Substitutions in a minibinder against an XRE family regulator

The target was an XRE family transcriptional regulator from Pseudomonadota, or possibly one domain of it.

Target sequence: MITGSQCRAARALVEISRSMLAKRAGVDLISIERFENITGSLVKREMQDVKRALEELGAVFIPENGAGHGVRLKFSNVAAERIAQLECEGGIVANDRVP

Starting binder: GPDAAEAALYQIAVAFMRRRGRPLVRIIVEPPDAPDRPIEITGPPPTSAADRARLRRQLRRAPPRVARRVIDAVS

Backbone model:
């Protein structure tokens, strides 16, 4: 399951329009628009089709697991570890982030 | 084009979270020429043009296309 915020973020990262996502997923454009704007929902099958279309374009969905929920493209092992470390620390500031 | 090809080498993660009930976004951008020095930004989601302009400045190490993708993703 993904959220409308995750859908909008993933679509921005893989650089496709709502119209193109609608075509690839086989889901009505208006339904995607309402889902992303939190003024409507997708039925389970539609949400699965939208998620799959975005994953095929390279999006990786980060499930909610204490630090929030999100979207990424592929990262190096170093960047992935930094995300995991921030989740374990429970805070915003890391040691190597000082200007 | 060459700008699009270079932008495609940047790796991006965004996350939506809450801390003490307040919404936050986390952004990590990995430049291809300095993957060990990623751009890391955590803060409230942008809600105004001024907020987006400030975020664009925080993303100044990234090409404009990458910054736009990030700003669109968290706006």
């Amino acid at each position: 399951m993904i959220t409308g915020s995750q859908c909008r973020a993933a679509r921005a990262l893989v650089e496709i329009s709502r119209s193109m996502l609608a075509k690839r997923a086989g889901v009505d454009l208006i339904s995607i628009e309402r889902f992303e704007n939190i003024t409507g929902s997708l039925v389970k099958r539609e949400m699965q089709d939208v998620k799959r279309a975005l994953e095929e374009l390279g999006a990786v969905f980060i499930p909610e697991n204490g630090a929030g929920h999100g979207v990424r493209l592929k990262f190096s092992n170093v960047a992935a570890e930094r995300i995991a470390q921030l989740e374990c620390e429970g805070g915003i500031v890391a040691n190597d982030r000082v200007p | 084009g060459p700008d699009a090809a270079e932008a495609a080498l940047y790796q991006i993660a965004v996350a939506f979270m809450r801390r003490r009930g307040r919404p936050l976004v986390r952004i990590i951008v990995e430049p291809p020429d300095a993957p060990d020095r990623p751009i890391e930004i955590t803060g409230p989601p942008p809600t105004s043009a001024a907020d987006r302009a400030r975020l664009r400045r925080q993303l100044r190490r990234a090409p404009p296309r990458v910054a736009r993708r990030v700003i669109d993703a968290v706006s």

All structures and binding changes here were computed predictions, not measurements.

The first round tried Arg69Met, and the predicted interaction with the target suffered badly. Arg69, in the binder's third helix, had packed against target Glu15, formed a salt bridge with it and hydrogen bonded to the backbone of target Leu13. Methionine is long but lacks both the charge and the hydrogen bond donors, which probably explains why the variant had no reliable placement.

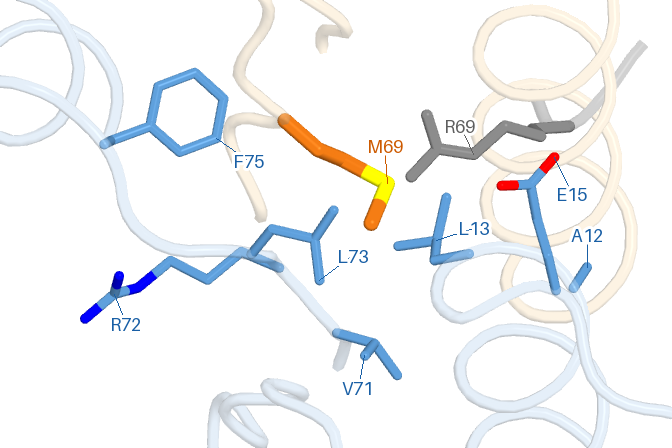
Arg69Met on the parent's pose near target Leu13 and Glu15, with the old side chain gray, the new one orange and target residues blue. Only one of the repeated predictions is pictured each time, with dashes for its possible hydrogen bonds; some don't hold up in repeat predictions, and the text doesn't count them.

Basically, Ile12Ser pushed predicted binding far downward. Ile12, in the binder's first strand, had rested against target Leu13 and shared a backbone hydrogen bond with target Leu73. No convincing complex emerged. Serine could make the same backbone bond, so the likelier loss was the hydrophobic, strand-favoring side chain.

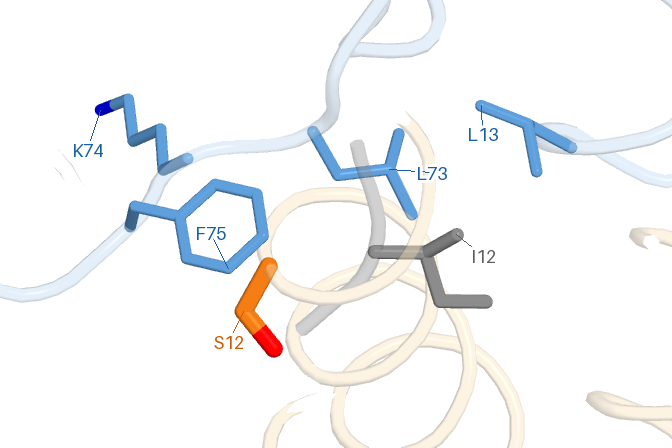
Ile12Ser on the parent's pose, near target Leu13 and Leu73.

So here's the deal with the Glu30Arg variant: it was predicted to bind better, and it became the parent. Glu30, in the binder's second strand, had only grazed target Ala79. The binder shifted, but the arginine found no lasting partner on the target, leaving the gain unexplained by contacts.

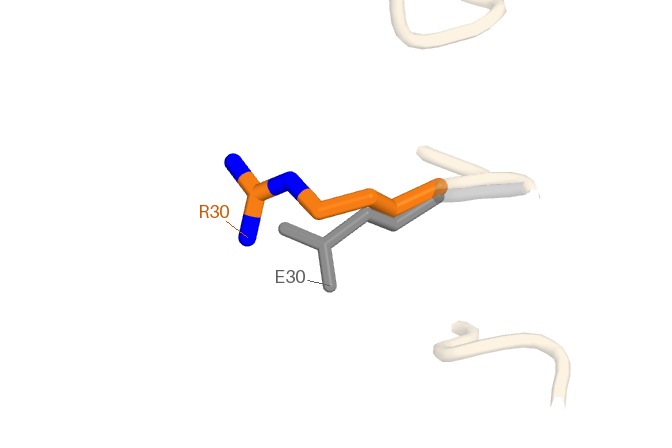
Glu30Arg in the new pose, with no target residue close enough to show.

Modelled affinity after Val14Ile stood below that of the parent. This first-strand position kept its backbone hydrogen bond with target Val71 and added packing against target Leu13, but the binder moved and its Met17 lost contact with target Ala67. Even one extra carbon may have been too much for the space.

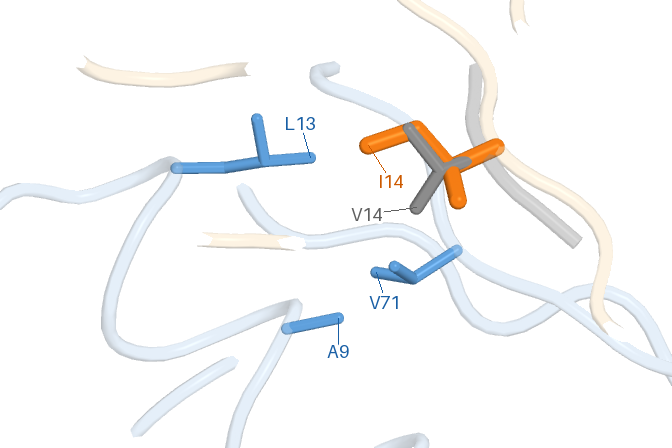
Val14Ile near target Ala9, Leu13 and Val71.

What happened to predicted binding with Arg69Trp was that it dropped steeply, leaving no dependable pose. Tryptophan has a broad packing surface and a hydrogen bond donor, but it cannot replace the arginine's salt bridge to target Glu15. Bulk was apparently no substitute for charge.

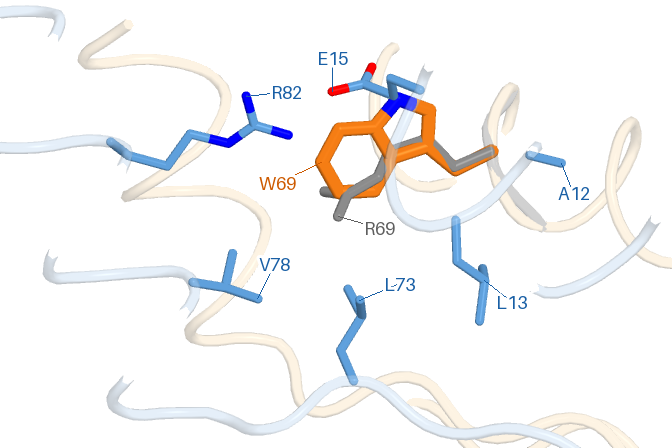
Arg69Trp on the parent's pose, near target Leu13 and Glu15.

With Arg69His, the computed interaction also suffered heavily, and the binder's placement was uncertain. Histidine is polar, but shorter than arginine and mostly neutral, so it probably could not engage target Glu15 and the Leu13 backbone together.

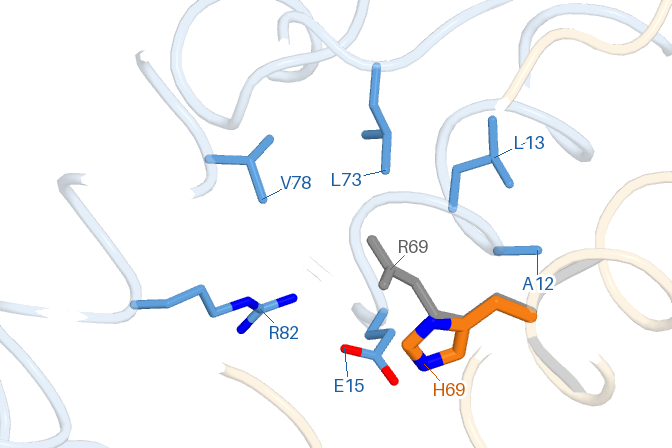
Arg69His on the parent's pose, near target Leu13 and Glu15.

Ala73Ile sent expected binding sharply downward. Ala73, in the binder's third helix, had nestled against target Ala9 and Leu13, whereas the variant could not be placed with confidence. Alanine lets helices approach closely, and a larger, branched side chain presumably held them apart.

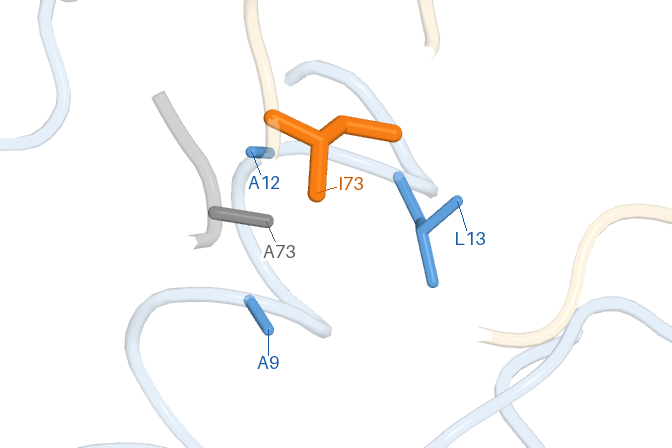
Ala73Ile near target Ala9, Ala12 and Leu13.

Here's the deal with Val14Tyr: it bound far worse in the prediction, with no trustworthy pose. The binder's valine had paired through its backbone with target Val71, and an aromatic ring probably crowded that pairing. That reading fit the milder loss with isoleucine.

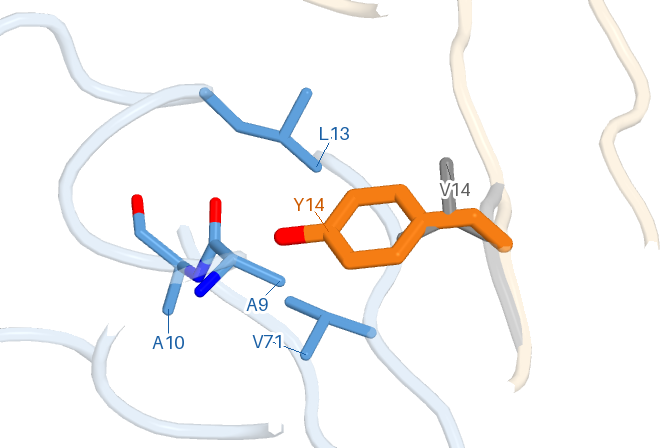
Val14Tyr on the parent's pose, near target Ala9, Leu13 and Val71.

Predicted affinity after Met17Pro stood above the parent's, so the substitution was carried forward alongside Glu30Arg. In the binder loop following the first strand, proline lay against target Ala67 as methionine had, although the pose shifted. Since it gained no new partner, its ring may have helped by holding the loop in a suitable shape.

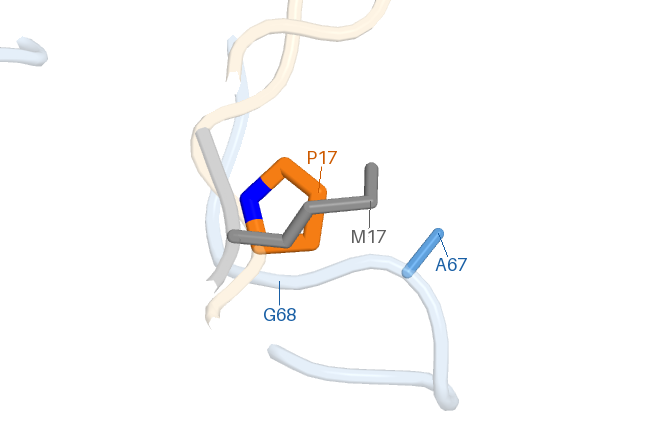
Met17Pro near target Ala67 and Gly68.

What happened with Val14Pro was that computed binding fell a long way. The binder took a different pose, in which position 14 had no stable contact with the target. Proline has no backbone NH to donate and fits strands poorly, the likely reasons the pairing with target Val71 disappeared.

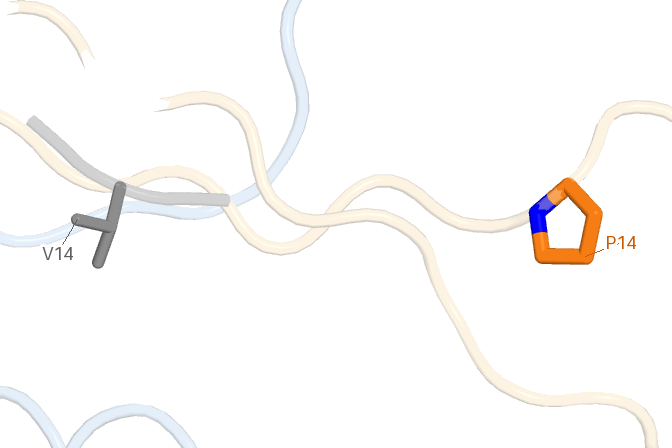
Val14Pro in the new pose, with no target residue close enough to show.

The modelled interaction between the target and the Ala15Leu variant benefited, making it the new parent. Ala15, in the binder's first strand, had only brushed target residues Ala67 through Gly70, while leucine reached target Ile62, a plausible hydrophobic gain. As the pose adjusted, binder Ile12 picked up packing against target Leu73, and binder Arg65 against target Glu15. Binder Arg30 also came near target Arg82, a potentially repulsive pairing.

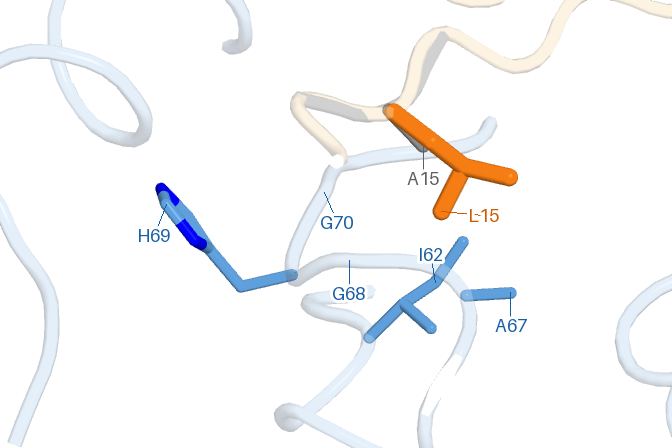
Ala15Leu in the new pose, near target Ile62 and Ala67 through Gly70.

Basically, Arg26Thr moved predicted binding almost nowhere, and the parent stayed. Neither residue at this second-strand binder position held a consistent contact with the target. A shift separated binder Arg30 from target Arg82, with no evident net benefit.

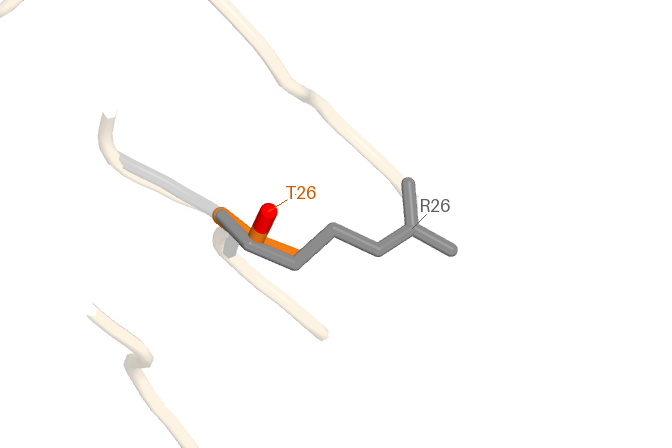
Arg26Thr in the new pose, with no target residue close enough to show.

As for the Ala73Leu variant, it was expected to bind much worse and had no credible pose. Leucine suits helices well, so the trouble was more likely its size, in the spot where the binder's alanine had met target Ala9 and Leu13.

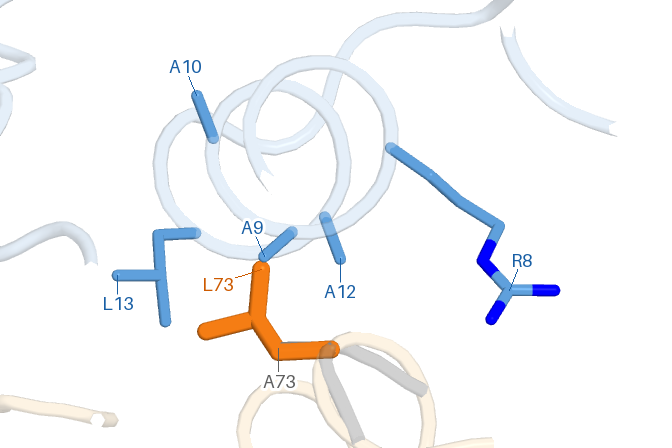
Ala73Leu on the parent's pose, near target Ala9, Ala12 and Leu13.

Computed affinity after Ala73Val stood below the parent's, though the loss was smaller than with isoleucine or leucine. Valine kept the contacts with target Ala9 and Leu13 and added target Ala12, while the backbones of binder Val73 and Asp72 gained hydrogen bonds to target Arg8. However, the binder shifted and its Arg65 stopped packing against target Glu15. Making room for valine seemingly cost more than the new contacts repaid.

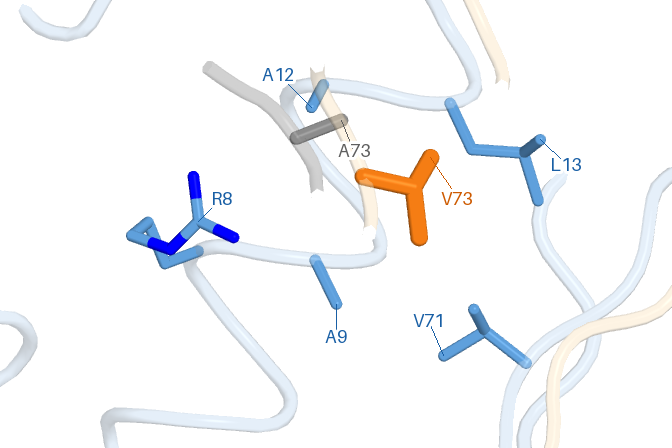
Ala73Val near target Arg8, Ala9, Ala12 and Leu13.

What happened with Ile12Trp was that predicted binding plunged. The binder's isoleucine had fitted against target Leu13 and Leu73, and tryptophan left no reliable complex. Together with the serine round, this suggested a site for a medium-sized hydrophobic side chain.

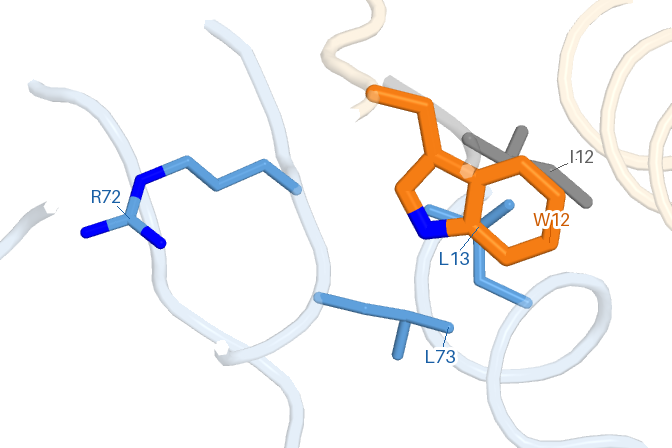
Ile12Trp near target Leu13, Arg72 and Leu73.

With Gln11Val, the predicted interaction suffered greatly. Gln11, in the binder's first strand, had lain against target Phe75, whereas valine only skimmed target Phe75 and Arg72. Binder Ile12 also lost its packing against target Leu73 as the pose moved. Valine favors strands, but it was probably too short here.

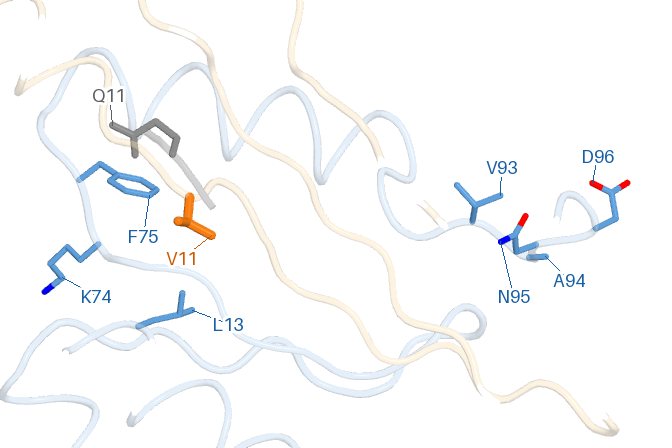
Gln11Val near target Lys74 and Phe75.

Leu15Glu pushed modelled binding far downward. The binder's new glutamate sat against target Gly70 instead of Ile62, and binder Ile12 no longer packed against target Leu73. A carboxylate likely suited this hydrophobic spot poorly, and the parting of binder Arg30 from target Arg82 did not compensate.

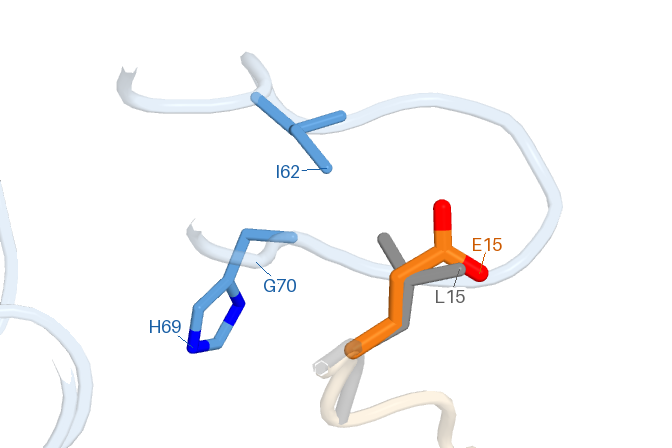
Leu15Glu in the new pose, near target Ile62, His69 and Gly70.

So here's the deal with Leu15Arg: it was predicted to bind about the same, and the parent kept leucine. Arginine preserved the contact with target Ile62, added target Ala67 and Gly70, and hydrogen bonded to target Asn65 and the Gly68 backbone. Its long hydrocarbon stem probably stood in for leucine, while the cost of partly burying a flexible, charged group may have offset the extra bonds.

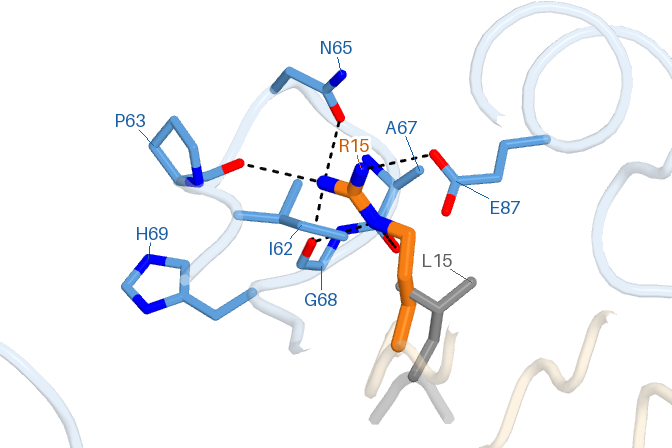
Leu15Arg near target Ile62, Asn65, Ala67 and Gly68.

Expected affinity after Pro17Leu stood below that of the parent. Both residues made only glancing contact with target Ala67 and Gly68, so local packing did not explain the drop. As in the comparison with methionine, proline's advantage may have been a stiffer binder loop.

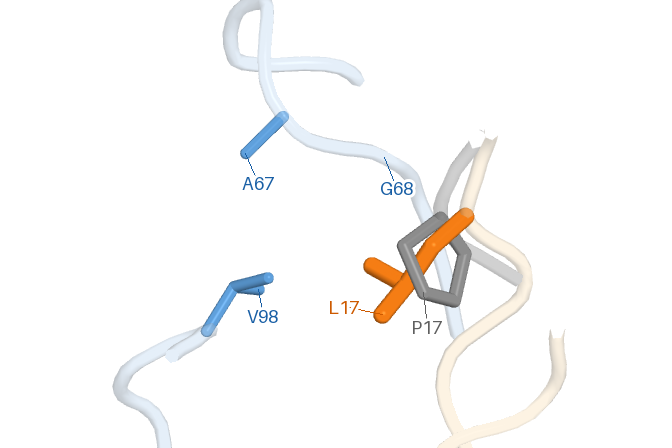
Pro17Leu in the new pose, near target Ala67, Gly68 and Val98.

The best design overall combined Ala15Leu, Met17Pro and Glu30Arg. It had a confidently modelled interface and was predicted to bind far better than the starting binder.

Final binder: GPDAAEAALYQIAVLFPRRRGRPLVRIIVRPPDAPDRPIEITGPPPTSAADRARLRRQLRRAPPRVARRVIDAVS

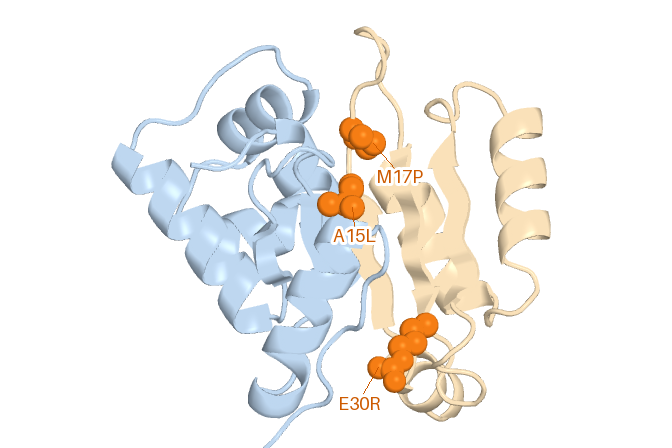
The final complex, with the target pale blue, the binder pale orange and the substituted side chains as orange spheres.

The predictions favored a binder whose Ile12, Val14 and Phe16 paired through the backbone with target Leu73, Val71 and His69. Along that stretch, they preferred glutamine's reach toward target Phe75 at position 11, a medium hydrophobic side chain at 12, compact valine at 14, and leucine or arginine against target Ile62 at 15. Proline at 17 and arginine at 30 also helped, for less certain reasons. In the binder's third helix, they favored Arg69, which joined Arg65 and Arg68 in salt bridges to target Glu15, and a small alanine at 73 against target Ala9 and Leu13. They argued against removing the charge at binder position 69, enlarging 14 or 73, putting proline at 14, going tiny or bulky at 12, shortening 11 to valine, or placing glutamate at 15.